A lone asparagine sits among the leucine, methionine and alanine side chains on one face of this Lin0512 family protein. It offers a hydrogen-bonding spot on a largely greasy stretch of beta strands, the target site for a 70-residue helical minibinder.

Target sequence: MKQVMFVELGMGVDLHGQDVTKAAVRAVRNAIERNSMPGMRALVDGDTGRMQVRVHLAVPADADRLDHEAVKAVFPYGAVSIQVTSGGMLAPSGIFLADKNDRNEQIYVVNAAVEVGI

Starting binder: GPEELEMDKIEFKAFLNFAKSLSKKEEYKPIAKTVLNKVLGQIDFSPNRDDPTIQKFVKIAKAMLKELNS

Folding the sequences together gives this model.
Amino acid sequence: MKQVMFVELGMGVDLHGQDVTKAAVRAVRNAIERNSMPGMRALVDGDTGRMQVRVHLAVPADADRLDHEAVKAVFPYGAVSIQVTSGGMLAPSGIFLADKNDRNEQIYVVNAAVEVGI
Amino acid sequence: GPEELEMDKIEFKAFLNFAKSLSKKEEYKPIAKTVLNKVLGQIDFSPNRDDPTIQKFVKIAKAMLKELNS
Repeated sequence: MKQVMFVELGMGVDLHGQDVTKAAVRAVRNAIERNSMPGMRALVDGDTGRMQVRVHLAVPADADRLDHEAVKAVFPYGAVSIQVTSGGMLAPSGIFLADKNDRNEQIYVVNAAVEVGI
Repeated sequence: GPEELEMDKIEFKAFLNFAKSLSKKEEYKPIAKTVLNKVLGQIDFSPNRDDPTIQKFVKIAKAMLKELNS
């Protein structure tokens, strides 16, 4: 990425089911709902293939189960890359819901930093 | 409210941990600084900014930034 135009932060949770992909998708959606993706489109004169999107994810567990394509699919355009680090949080819910596919009583918290540029 | 405070504590602590992990790689130090500055900005506008635990996070974020800028 030659120039970072903006960075947005997001957080996503999966309250039950311990689904790292759902939490990560929610984190990146949360990040981009604040950003200027339409404004960035104008800066590249509608050639959205020139946009680069670097997604930094901090995941608390199950990084090897993370569906990278599901996360990339959140972005309507741009060349998307994903970097995963350990982080986020396992927060106690105190509730086990088998019908929500819980494996434990923990909430998965994933952090995202989304760099958008050229 | 008390639930909002607990979510703020979770969120801000998770972003501090994120910045620390990012700062371990030289390549990611610029984004670690960005994360820390954005967290400090979000705390400034939080109704819970005066909470003692939130203020501990402010001190940690500033110390991390000072180290990253040295």

Every structure and every mutation's effect here was inferred from computational prediction, not measured. Each candidate was built from the working design, the best one so far, and compared with it.

## Candidate 1: F18A+L22D+I31L

F18A+L22D+I31L greatly reduced predicted binding. Originally, binder F18 lay against target H56, A58, N111, A112 and A113, while binder L22 and I31 also met H56. The variant could not be placed reliably. Losing the ring is a plausible cause, though all three mutations may have contributed.

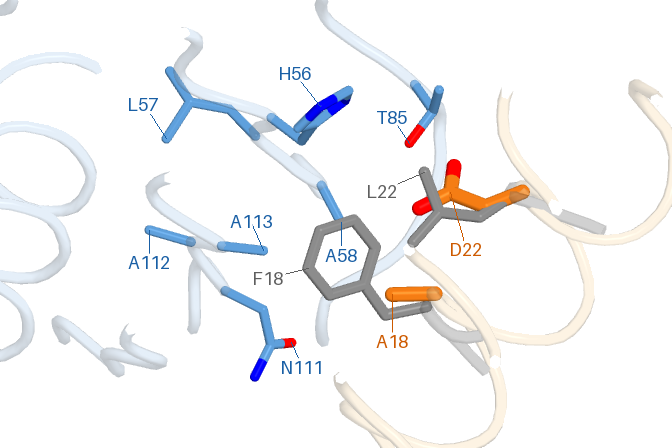
F18A+L22D overlaid on the earlier pose near target H56 and N111, with old side chains gray, new ones orange and target residues blue. Each close-up shows one of several predicted models, with close polar atoms joined by dashes; some don't hold up in repeat predictions, and the text doesn't count them.

## Candidate 2: I31Y

I31Y made the modelled interaction far weaker. On the binder's second helix, I31 had nestled against target V7, H56, A113 and E115. Tyrosine left no dependable binding geometry, perhaps because its ring was too bulky there.

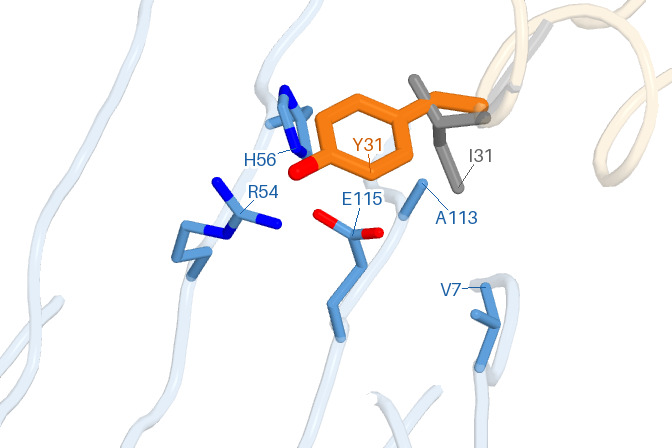
I31Y overlaid on the earlier pose near target V7, H56, A113 and E115.

## Candidate 3: E11D

E11D was predicted to weaken binding. Binder E11 had rested on target M11, and with aspartate the binder's placement became uncertain. The charge was unchanged, suggesting that glutamate's extra carbon helped it reach the methionine.

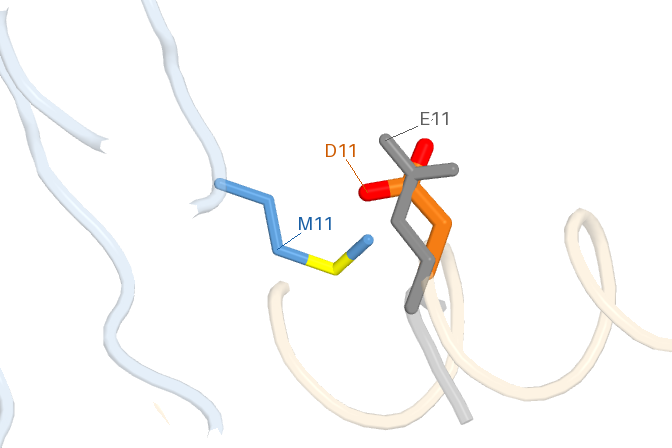
E11D beside target M11.

## Candidate 4: Y28T

Y28T left the design a much stronger predicted binder and was carried forward. The tyrosine had touched target H56 and Q83, hydrogen-bonding to the latter, whereas threonine only grazed them. Elsewhere, binder N17 gained a hydrogen bond to the target's G88 backbone, while binder I31 and K38 shed some packing. Removing the large ring may have let the helices settle better.

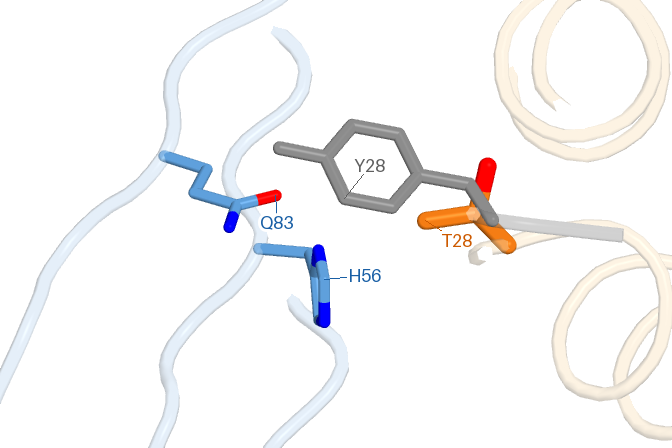
Y28T beside target H56 and Q83.

## Candidate 5: I10M+E11Q+A14M

Against the working design, I10M+E11Q+A14M likely lost on predicted binding. Binder positions 10 and 11 kept their partners, and M14 pressed on target M11, G88, M89, V109 and N111, where alanine had made little contact. However, the N17 hydrogen bond disappeared, as did binder K13's contact with M89. The longer side chain at 14 may have crowded the interface.

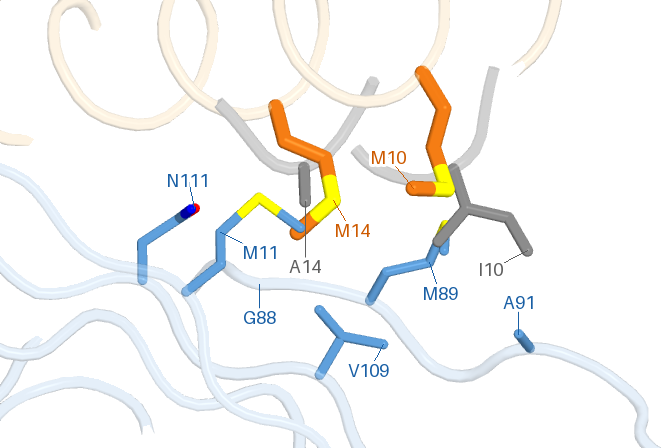
I10M+A14M near target M11, M89, V109 and N111.

## Candidate 6: E11K+A14S+S21G

E11K+A14S+S21G ranked higher for computed binding and became the working design. Binder S14 hydrogen-bonded to target N111 and touched M89, while binder K11 preserved the M11 contact. G21 gave up serine's hydrogen bond to the target's S86 backbone. A small hydroxyl suits a closely approached asparagine, but the gain cannot be assigned to one mutation.

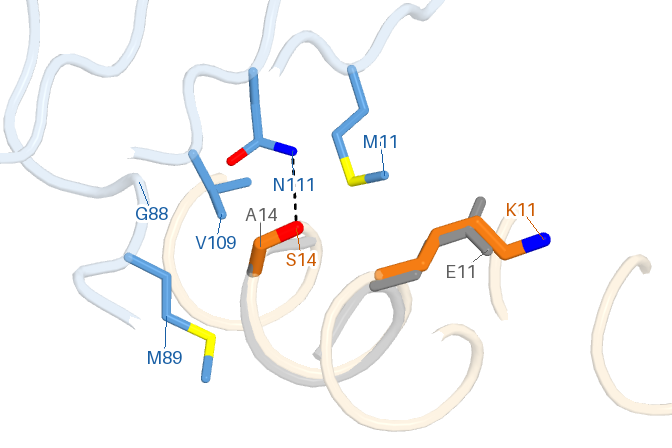
E11K+A14S near target M11, M89 and N111.

## Candidate 7: F15D+K38R

F15D+K38R sharply reduced predicted binding. Binder F15 had covered target L9, G10, M11 and N111. Aspartate offered only a hydrogen bond to N111, while R38 kept the L9 contact and bonded to its backbone. Binder F18 and I31 also lost touch with target H56. The cost of putting a charge on a greasy patch may have outweighed the new bonds.

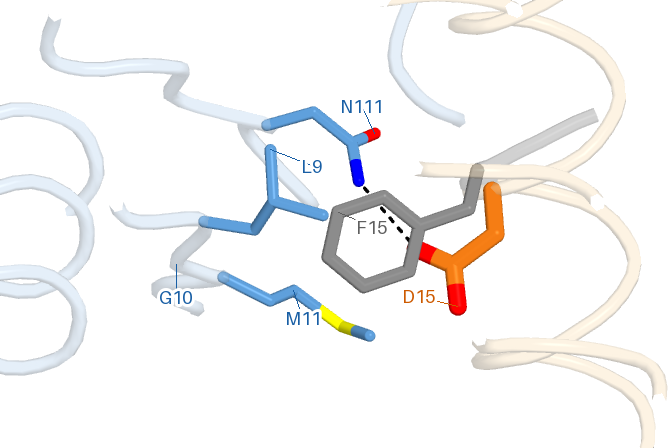
F15D near target L9, G10, M11 and N111.

## Candidate 8: G21Q

Relative to the working design, G21Q made the modelled interaction weaker. Glycine and glutamine both merely brushed target T85 and S86. Binder F18 lost contact with T85 and binder I10 gained target V109, an exchange that does not clearly explain the result.

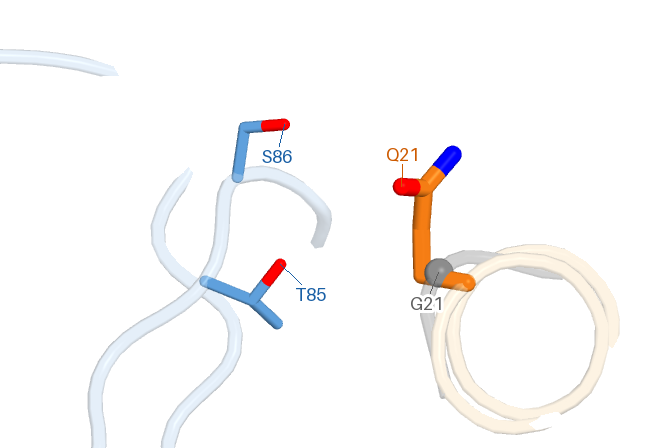
G21Q beside target T85 and S86.

## Candidate 9: K11N+F18N

K11N+F18N was predicted to weaken binding severely. Binder N11 still reached target M11, but N18 retained only target A58 and N111 from phenylalanine's broad footprint. The short, polar replacement at 18 is the likelier cause.

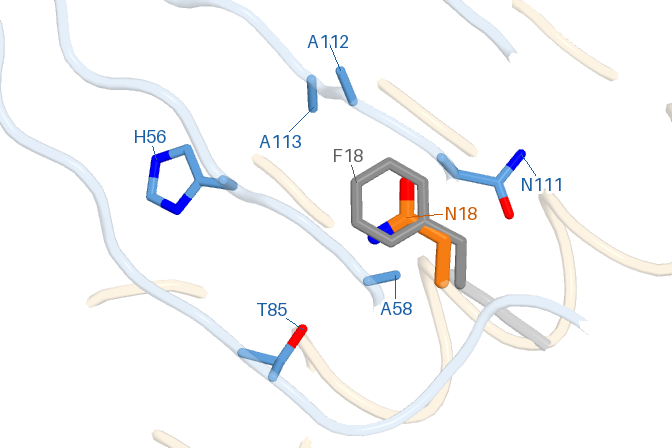
F18N near target H56, A58, N111 and A113.

## Candidate 10: I31F

I31F left the design a far weaker predicted binder. The ring kept isoleucine's contacts with target H56 and E115 and added V7 and A113, so touching more residues was no guarantee of a better fit. Together with I31Y, this suggests that aromatic bulk suits this position poorly.

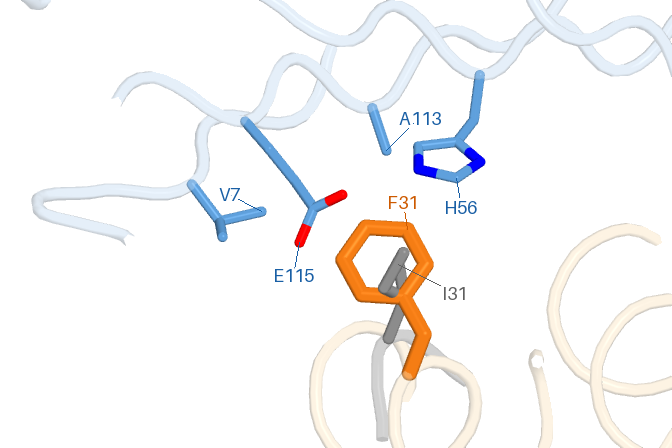
I31F near target V7, H56, A113 and E115.

## Candidate 11: I10W+K13W

I10W+K13W likely lost to the working design on computed binding. Binder W10 met target M89 and A91, just as isoleucine had, but W13 hardly reached M89. Lysine's flexible stem may lie against that methionine more easily than a rigid ring can.

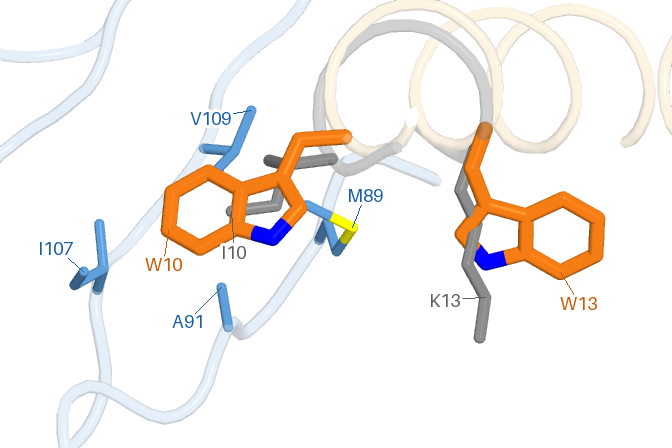
I10W+K13W near target M89 and A91.

## Candidate 12: F15S+G21T+K24H

F15S+G21T+K24H ranked about equally for predicted binding and was not kept. Binder S15 gave up the ring's packing and only skimmed target N111, T21 stayed peripheral, and H24 lost lysine's hydrogen bond to target S86. The contacts do not explain the tie, but the ring at 15 was dispensable in this combination.

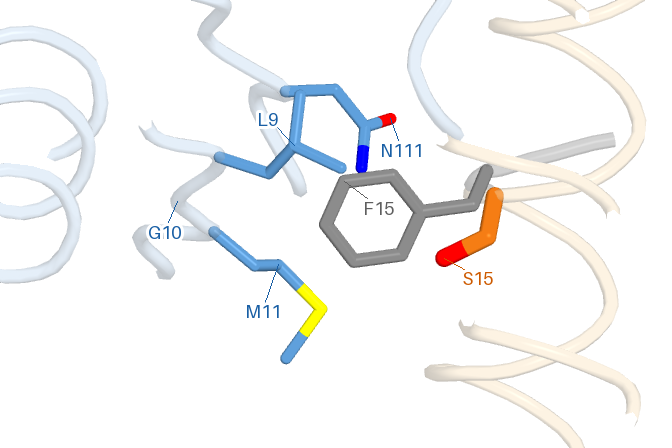
F15S near target L9, G10, M11 and N111.

## Candidate 13: F18H+L22H+I31W

F18H+L22H+I31W cut predicted binding steeply. All three binder positions had bordered target H56, though L22 only lightly, and no trustworthy complex emerged. A more polar ring at 18 and a bulky one at 31 could each have contributed.

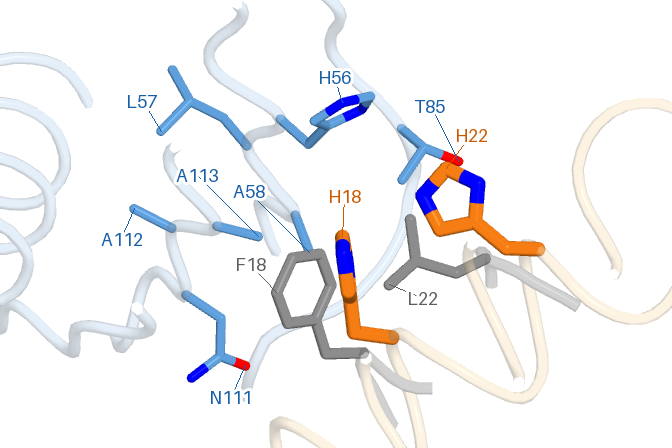
F18H+L22H overlaid on the earlier pose near target H56, T85 and N111.

## Candidate 14: E6F+K38Y

E6F+K38Y made the modelled interaction stronger, and both mutations were carried forward. Binder E6 had lacked a consistent partner, whereas F6 reached target I107. Y38 lay on target L9, as lysine had. Binder I10 gained target V109, though binder F15 and F18 let go of L9 and T85, respectively. Either new ring may have helped by covering hydrophobic surface.

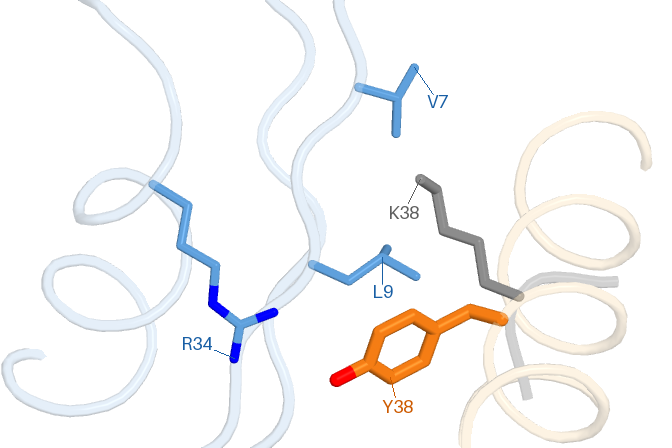
K38Y near target V7, L9 and R34.

## Candidate 15: F18L

F18L was predicted to weaken binding. Leucine held on to target N111 but lost H56, A58, A112 and A113. Being hydrophobic was apparently not enough without the reach of phenylalanine's flat ring.

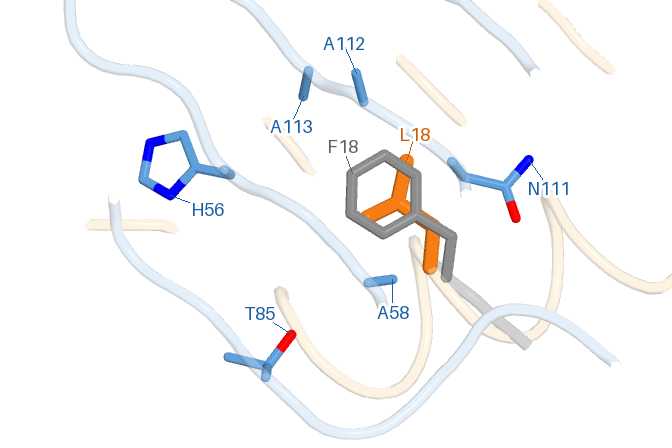
F18L near target H56, A58, N111 and A113.

## Candidate 16: T28D

T28D left predicted binding about as good as before, and threonine stayed. Both residues made only glancing contact with target H56, and gains elsewhere, including a hydrogen bond from binder K24 to target S86, brought no clear benefit. This edge position seemed to tolerate charge.

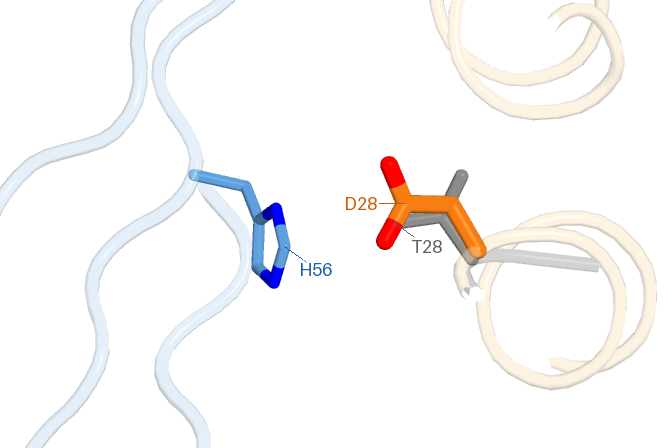
T28D beside target H56.

## Candidate 17: I10V+N17G+F18E

Against the working design, I10V+N17G+F18E likely lost heavily on predicted binding. It shortened the binder side chain on target A91 and V109, removed the one bonded to G88, and swapped the central ring for a charge. With no reliable placement for the variant, any of these could have mattered.

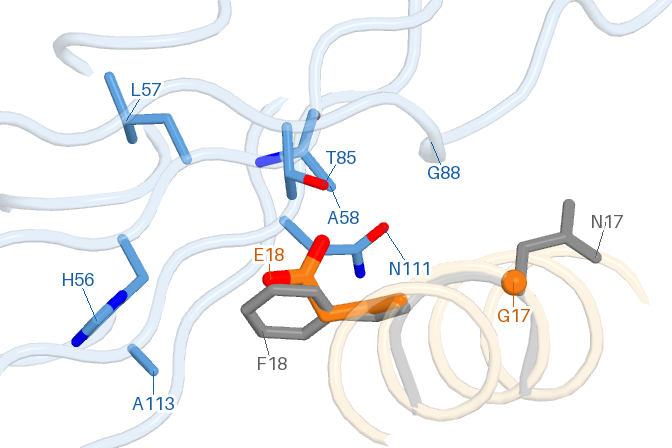
N17G+F18E overlaid on the earlier pose near target H56, G88 and N111.

## What the target wants

The best design was candidate 14, carrying E6F+E11K+A14S+S21G+Y28T+K38Y. It ranked far above the start for predicted binding, with a confidently modelled interface.

Final binder: GPEELFMDKIKFKSFLNFAKGLSKKEETKPIAKTVLNYVLGQIDFSPNRDDPTIQKFVKIAKAMLKELNS

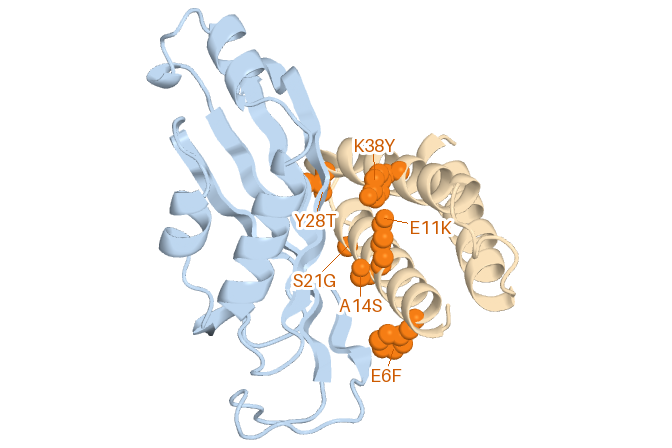
The final complex, with the target pale blue, the binder pale orange and side chains that differ from the start as orange spheres.

The predictions favor phenylalanine at binder position 18, spanning target H56, A58 and N111 through A113, and isoleucine at 31 against target H56 and E115. In the best model, small polar side chains supplied the hydrogen bonds: binder S14 to target N111, and binder N17 to the target's G88 backbone.

Around that core, the favored design covered greasy surface. Binder F6 met target I107, I10 met A91 and V109, F15 met G10, M11 and N111, and V35 and Y38 met L9. Binder lysines 11 and 13 lay along target M11 and M89. Several of these residues arrived in groups, so their individual value is uncertain.

The predictions favor a short side chain over tyrosine at binder position 28, and argue against aromatics at 31, smaller or polar replacements at 18, aspartate at 11 and glutamine at 21. Combined mutations also cast doubt on bulk at 13 or 14 and on a negative charge at 15.